# A nanobody against a bacterial zinc ribbon domain-containing protein

The target, a bacterial zinc ribbon domain-containing protein: MDVTCESCGMPIESGRYCTHCTDENGHLQEFEVRFERMVAWQERRSPGTPRTELEAQTRAYMATMPAWRDHPALA

The starting nanobody, numbered sequentially along its chain: QLQLVESGGGLVQAGGSLRLSCTASGSALYMGWFRQGPGKEREFVAYINTFFDYPYYADSVKGRFTISRDNAKNTLYLQMNSLKSEDTAVYYCAAGKAGRHLEFDVWGKGTRVTVSS

Predicted complex (target, then binder):
């Protein structure tokens, strides 16, 4: 059973967050930075899908993550 | 309630290929395939994070099996190539949710794969 990143849900070996979700000092990125990067990932995978739809999907996904589910931007 | 229905199992000769399908009645954050061979414990085969579509495989199937999804059909696939007799098992589709540990809490009834020599 894998341990998953509390920010993005991808598997990690240890700790709370993967390297993609942290800055050089190991601190969790700001919500807006993480959100934009995840939307950009979805845009590359789904180039024909409107960005507003991808943003809604990304917010829904982040709302399930321990790091973000109580964040004011997801209220 | 989320439901998973597997199909595509059958009898195939060693070295052959088979594609399993799993149709889901709703959304899940993780989907995967597990298998249980005769007299053995259920074991992990592959899973995919449904947001990133990023796959993870057991070492025993890497390079031979490919997990994938069709979002439009809400269907998970397992393409099995270079099949061996050791791959004989009931294959289960499973779904899970986000958490500290990846847990699969919804299961299909399974589809039987028999690999003959």

All structures and binding effects described here are computed, and none has been measured.

## The target's helices and the M10 patch

Trial 1 makes the edits L29N+F51Y. The binder's L29 rests against target Y61 and T64, while its F51 sits among the target's helical residues M38, Q42, T58 and Y61. L29N+F51Y is predicted to improve binding and becomes the running best. N29 hydrogen-bonds to target T64. Y51 keeps the ring's packing, loses a backbone hydrogen bond to target R45, and gains hydrogen bonds to target Q42, T58 and the M38 backbone. These polar contacts may explain the gain, though neither edit is tested alone.

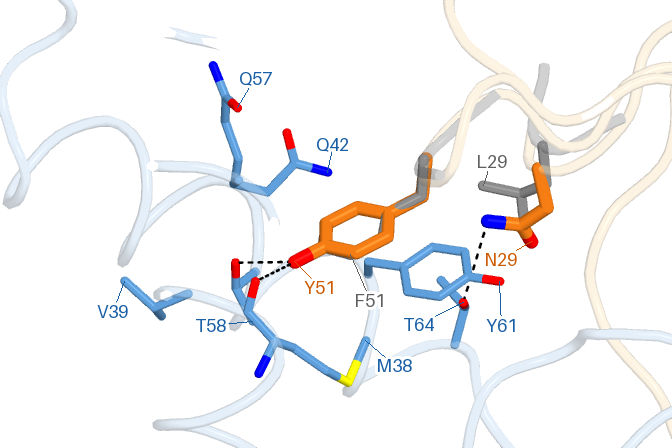
L29N+F51Y near target M38, Q42, T58, Y61 and T64, with old side chains in gray, new ones in orange and target residues in blue. Dashes in these pictures mark polar contacts in a single prediction; the text goes by what most predictions agree on, which may be fewer bonds.

Trial 2, Y54H, changes a binder ring that lies against target M10. For the binder carrying Y54H, the predicted association is favored over the running best, and the edit is carried forward. H54 still touches target M10. Elsewhere, binder A98 meets target G9, while binder R100 loses its salt bridge to target E6 and a hydrogen bond to target T4. The smaller ring may fit better beside the methionine, but the contacts offer no clear explanation.

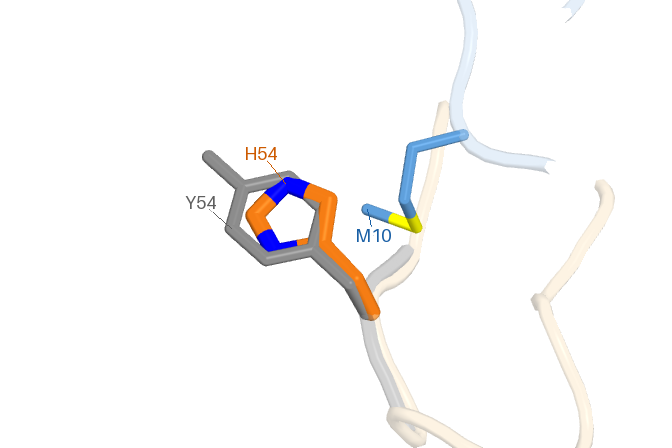
Y54H beside target M10.

## The target's N-terminus and the surface around C8 and W41

Trial 3, H101D, replaces a binder histidine that leans on target M1. As long as H101D is included, the binder is expected to underperform the running best, so the edit is dropped. D101 only grazes target D2 and V3, and binder Y47 picks up contact with target M1. A carboxylate probably sits poorly so near the target's acidic D2.

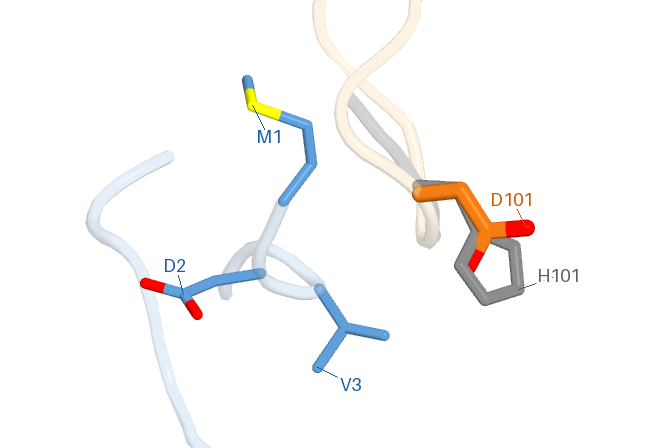
H101D beside target M1, D2 and V3.

Trial 4, F52I, alters the binder ring that spans target C8, M10 and W41. F52I is predicted to weaken binding greatly. I52 reaches target M10 and W41 but misses C8, and binder N49 and H54 both lose their packing against target M10. The broad, flat phenyl ring seems to fill this site and position its neighbors in a way that a shorter, branched side chain cannot.

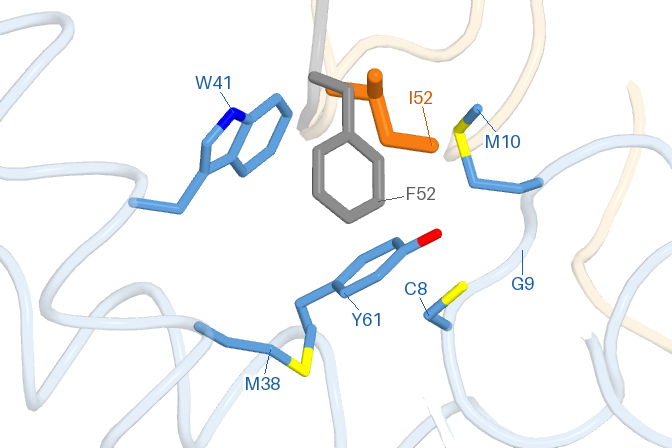
F52I among target C8, M10 and W41.

Trial 5 tests M31L+N49L. Binder M31 has no lasting contact with the target, while binder N49 touches target M10 and hydrogen-bonds to target Y61. For the binder carrying both edits, the modelled association is on par with the running best, which stays in place. L49 keeps the methionine contact without the hydrogen bond, and binder A98 shifts from target G9 to M65. That bond may be dispensable, or the leucines may offset its loss.

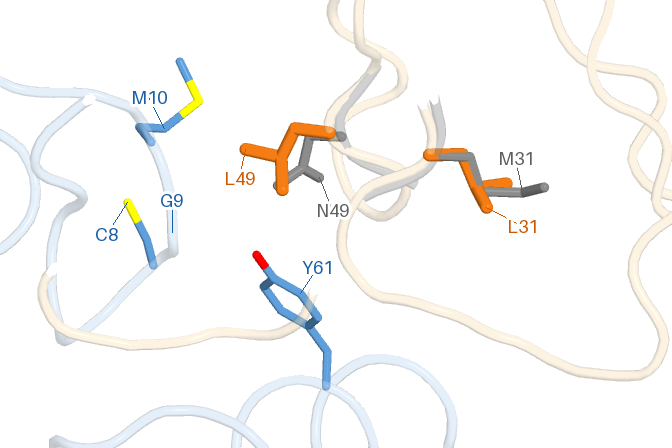
M31L+N49L near target C8, G9, M10 and Y61.

Trial 6, R100Q, changes a binder arginine that, in the running best, only brushes target D2, V3, T4 and E6. With R100Q included, the binder is expected to underperform the running best. Q100 forms a backbone hydrogen bond with target T4, but binder N49 and A98 lose their packing against target M10 and G9, respectively. A positive charge near the target's acidic residues probably helps even without close contact.

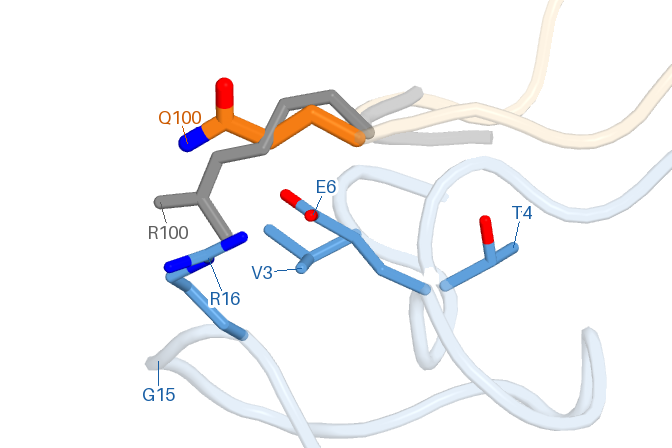
R100Q near target V3, T4, E6 and G15.

Trial 7 tests F52I+H54V. Binder F52 covers target C8, M10 and W41, and binder H54 shares the methionine. F52I+H54V is predicted to weaken binding greatly. I52 again misses target C8, despite new contacts with target G9 and R45, and V54 finds no stable partner. F52I was already very costly alone and could account for the loss, leaving the valine's share uncertain.

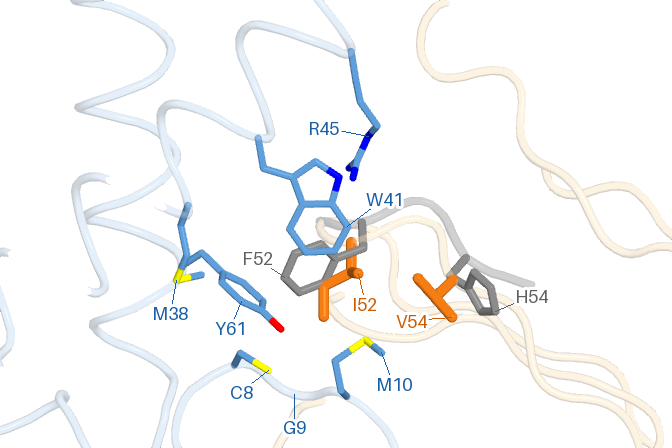
F52I+H54V near target C8, G9, M10, W41 and R45.

## The helical pocket and the target segment from M1 to G15

Trial 8 tests Y51F+H101P. Binder Y51 packs and hydrogen-bonds in the pocket formed by target M38, Q42, T58 and Y61, while binder H101 touches target M1. For the binder carrying Y51F+H101P, the predicted association is favored over the running best, and both edits are kept. F51 retains the packing without the hydrogen bonds. P101 itself makes little contact, but binder Y30 and A98 now meet target T4, and binder Y47 meets target M1. Proline restricts the backbone and may hold the loop in a useful shape, although the two edits' effects cannot be separated.

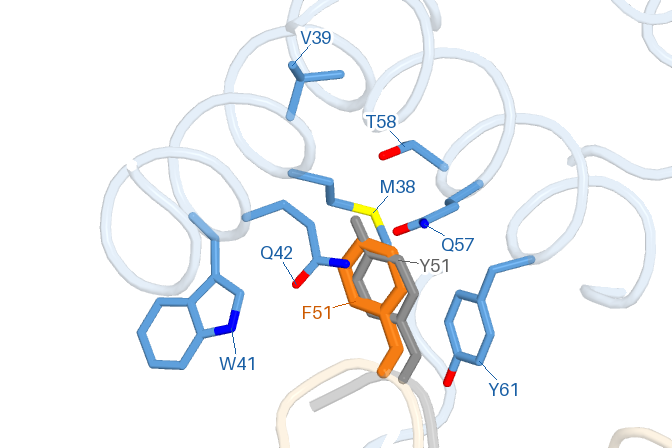
Y51F among target M38, Q42, T58 and Y61.

Trial 9 tests Y30F+R100Y. Binder Y30 lies against target T4 and G9 and hydrogen-bonds to the G9 backbone. Binder R100 now touches target V3, forms a salt bridge with E6 and hydrogen-bonds to the G15 backbone. As long as both edits are included, the binder is expected to fall far behind the running best. F30 keeps its packing and Y100 touches only target V3, so all three polar links disappear. Removing the hydroxyl and the charge is the likely cause, in unknown proportions.

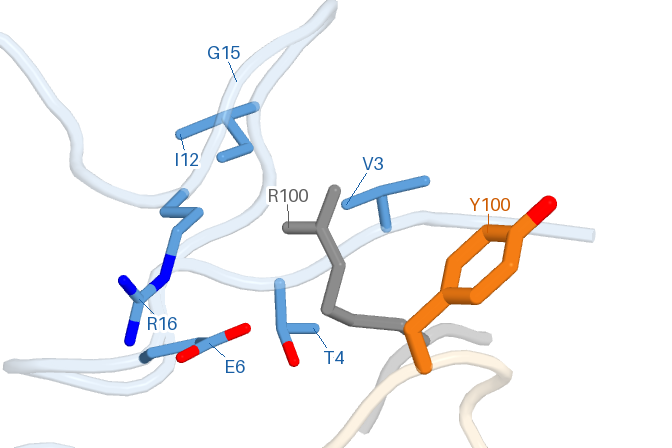
R100Y near target V3, E6 and G15.

Trial 10, F51L+Y56F, changes the binder ring in the helical pocket and the binder tyrosine resting on target P11. The pair is predicted to weaken binding greatly. The binder can no longer be placed reliably on the target, so its new contacts are unknown. Leucine may fill the pocket less well than an aromatic ring, but the hydroxyl lost at position 56 could also matter.

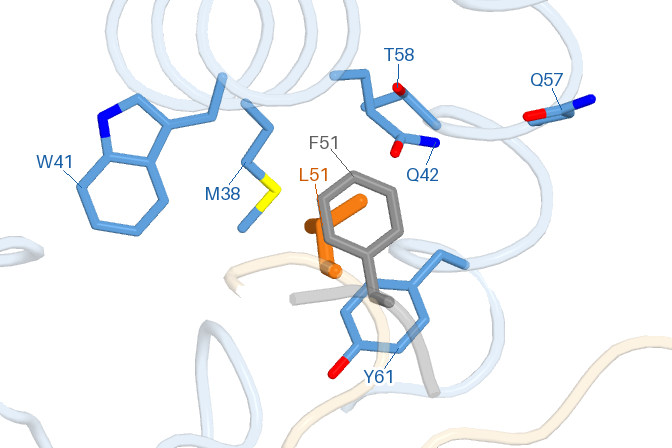
F51L among target M38, Q42, T58 and Y61.

Trial 11 tests H54Y+L102D. Binder H54 touches target M10, while binder L102 lies against target M1 and pairs its backbone with that of target D2. For this variant, the computed association is strongly disfavored relative to the running best. Y54 keeps its contact, but D102 scarcely reaches target M1 and loses the backbone pairing. Binder Y47 also loses a hydrogen bond to target D2. Repulsion between the aspartates is plausible, and undoing the favorable Y54H edit may add to the cost.

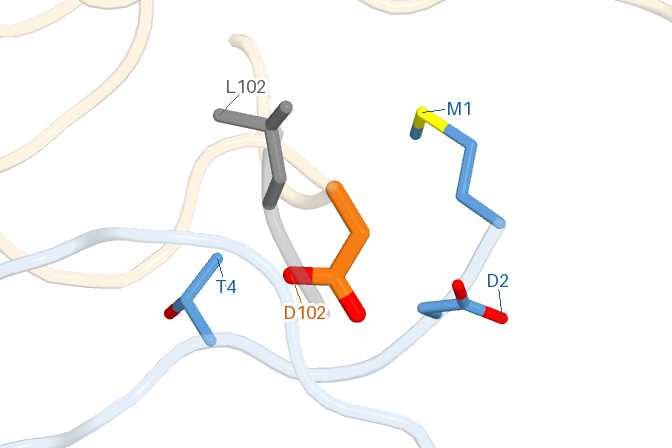
L102D beside target M1, D2 and T4.

Trial 12, R100L, changes only the binder arginine that engages target V3, E6 and G15. With R100L included, the binder is expected to trail the running best by a wide margin. L100 preserves the packing against target V3 but forms neither the salt bridge nor the hydrogen bond. Since no other contacts change, the arginine's charged tip appears to supply most of its value.

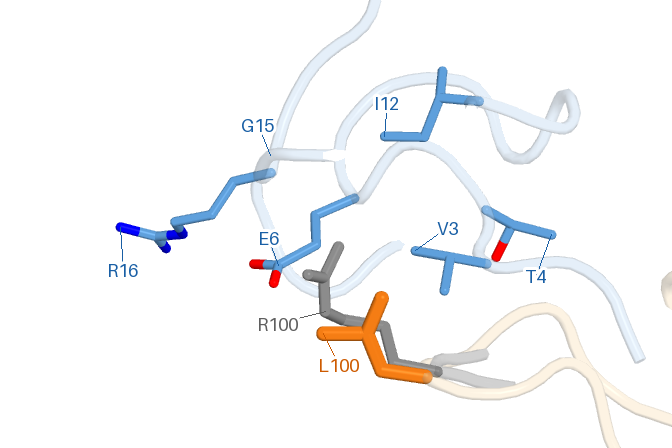
R100L near target V3, E6 and G15.

Trial 13 tests A98G+P101F. Binder A98 nestles against target T4 and G9, and binder P101 skims target M1, D2 and V3. A98G+P101F is predicted to weaken binding. F101 gains packing against target M1 and V3, but G98 makes no persistent contact, and binder G99 loses its backbone pairing with target T4. Adding glycine and removing proline could each loosen the loop, outweighing the new ring's contacts.

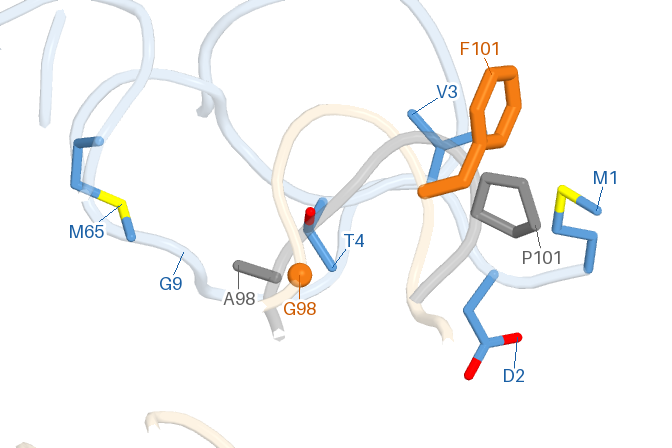
A98G+P101F near target M1, V3, T4 and G9.

Trial 14, L102T, returns to the binder leucine that holds target M1 and the D2 backbone. For the binder carrying L102T, the predicted association is strongly disfavored relative to the running best. T102 still touches target M1, yet the backbone pairing is gone. As in trial 11, binder Y47 loses its bond to target D2, and binder Y30 and A98 lose their packing against target T4. Threonine is uncharged, which suggests that leucine's shape and nonpolar bulk help keep this target segment aligned.

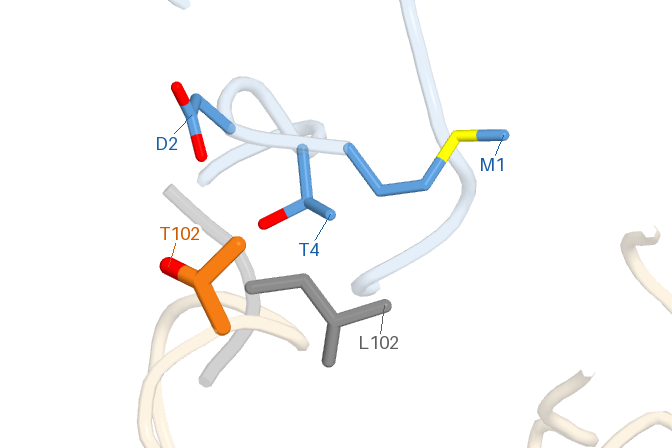
L102T beside target M1, D2 and T4.

## Around target Y61, M10 and M1

Trial 15 tests Y47N+N49I. Binder Y47 touches target M1 and hydrogen-bonds to D2, while binder N49 touches target M10 and hydrogen-bonds to Y61. As long as this pair is included, the binder is expected to fall well short of the running best. Both hydrogen bonds vanish, and N47 hardly reaches target M1, though I49 still meets target M10. Trial 5 tolerated losing the bond at position 49, so the missing tyrosine or isoleucine's branching seems a likelier cause.

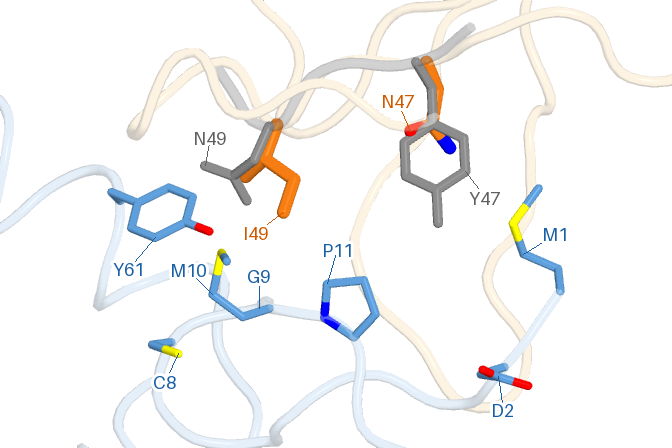
Y47N+N49I near target M1, D2, M10 and Y61.

Trial 16, F51V+L102W, shrinks the binder residue in the helical pocket and enlarges the one against target M1 and D2. F51V+L102W is predicted to weaken binding greatly. No dependable model of the complex emerges, so contacts cannot explain the result. Valine may underfill the pocket, tryptophan may crowd the target's N-terminus, or both.

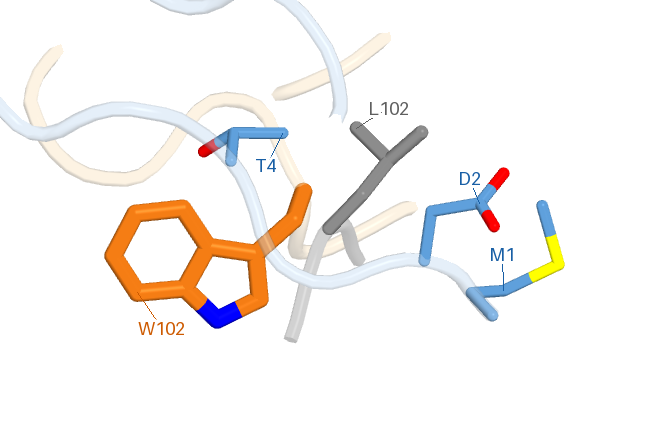
L102W laid onto the earlier design's pose, beside target M1, D2 and T4.

Trial 17 tests F51Y+P101I. Binder F51 fills the helical pocket, and binder P101 lightly brushes the target's first three residues. For the binder carrying these edits, the modelled association is strongly disfavored relative to the running best. Y51 recovers its earlier hydrogen bonds and I101 makes only glancing contact, while binder Y30, Y47 and D53 lose packing against target T4, M1 and R45, respectively. Because earlier running bests accommodated Y51, replacing the proline is the more likely cause, though that edit is not isolated.

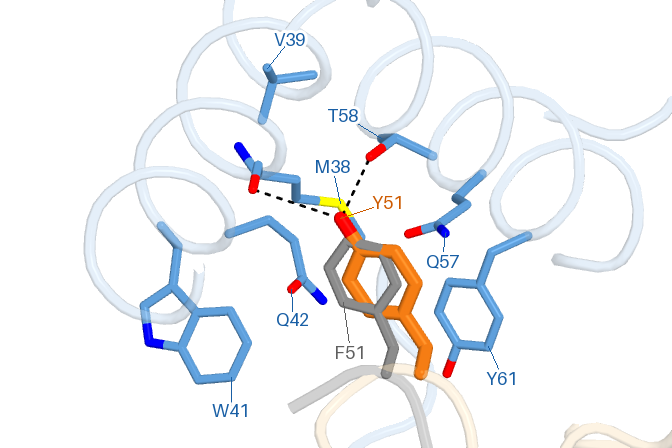
F51Y among target M38, Q42, T58 and Y61.

Trial 18, N49H+H54Y, enlarges two binder residues that touch target M10, with N49 also bonded to target Y61. With both edits included, the binder is expected to lag far behind the running best. Those contacts survive, and H49 adds packing against target Y61 as binder N29 loses its own. The contacts do not explain so large a drop, although crowding around the methionine would agree with the preference for H54 in trial 2.

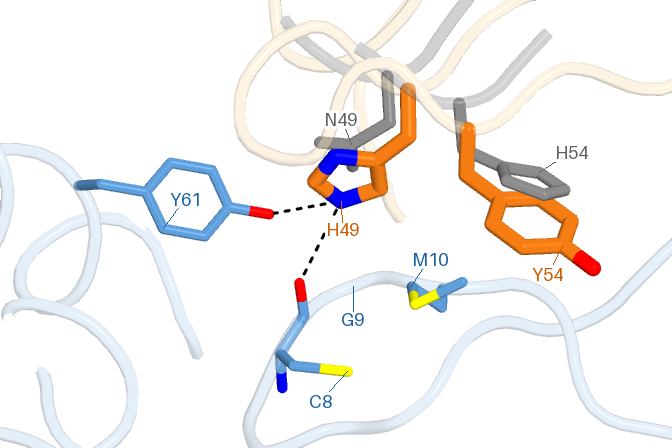
N49H+H54Y near target C8, G9, M10 and Y61.

Trial 19 tests N29L+P101H, restoring two starting residues. Binder N29 touches target Y61 and hydrogen-bonds to T64, while binder P101 skirts the target's N-terminus. N29L+P101H is predicted to weaken binding greatly. L29 lies against target Y61 and T64 without the hydrogen bond, and H101 makes little contact. Binder Y30 and A98 lose the packing against target T4 that appeared in trial 8. The missing bond, a less constrained loop, or both may be responsible.

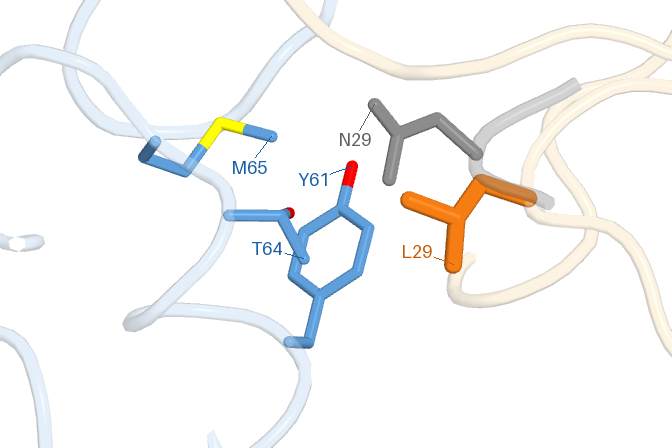
N29L beside target Y61, T64 and M65.

## The whole interface

The best design overall comes from trial 8. It differs from the start by L29N+Y54H+H101P and is predicted to bind far better, with a confidently modelled interface.

Its sequence: QLQLVESGGGLVQAGGSLRLSCTASGSANYMGWFRQGPGKEREFVAYINTFFDHPYYADSVKGRFTISRDNAKNTLYLQMNSLKSEDTAVYYCAAGKAGRPLEFDVWGKGTRVTVSS

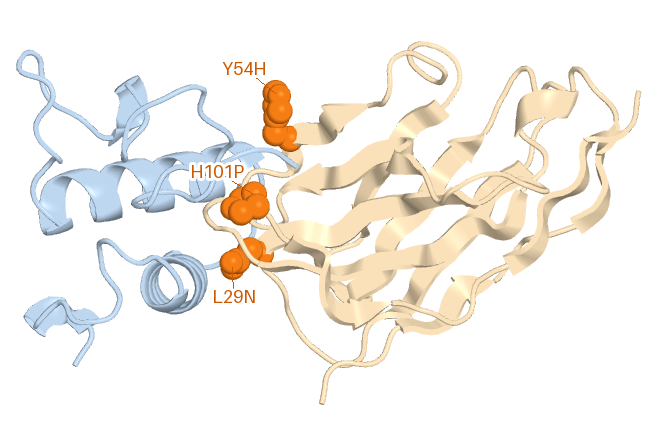
The final complex, with the target in pale blue, the binder in pale orange and side chains that differ from the start as orange spheres.

Against the target's helices and M10 patch, the predictions favor aromatic rings at binder positions 51 and 52. Phenylalanine or tyrosine at 51 fits among target M38, Q42, T58 and Y61, while phenylalanine at 52 spans target C8, M10 and W41. Compact polar residues surround them: binder H54 and N49 beside target M10, and binder N29 beside target T64. Of these three, only H54 shows its benefit in a single edit.

Along the target's N-terminal segment, the predictions favor arginine at binder position 100, facing target E6, and leucine at 102, covering target M1 and pairing with the D2 backbone. Paired edits also support alanine at 98, proline at 101 and hydrogen-bonding tyrosines at 30 and 47, with less certainty about each.

The predictions argue against smaller aliphatic residues at binder position 52 and probably 51, uncharged replacements at 100, small polar residues at 102, and acidic side chains near target D2. Extra local contacts do not reliably improve predicted binding, so each edit is best judged together with the contacts its neighbors keep or lose.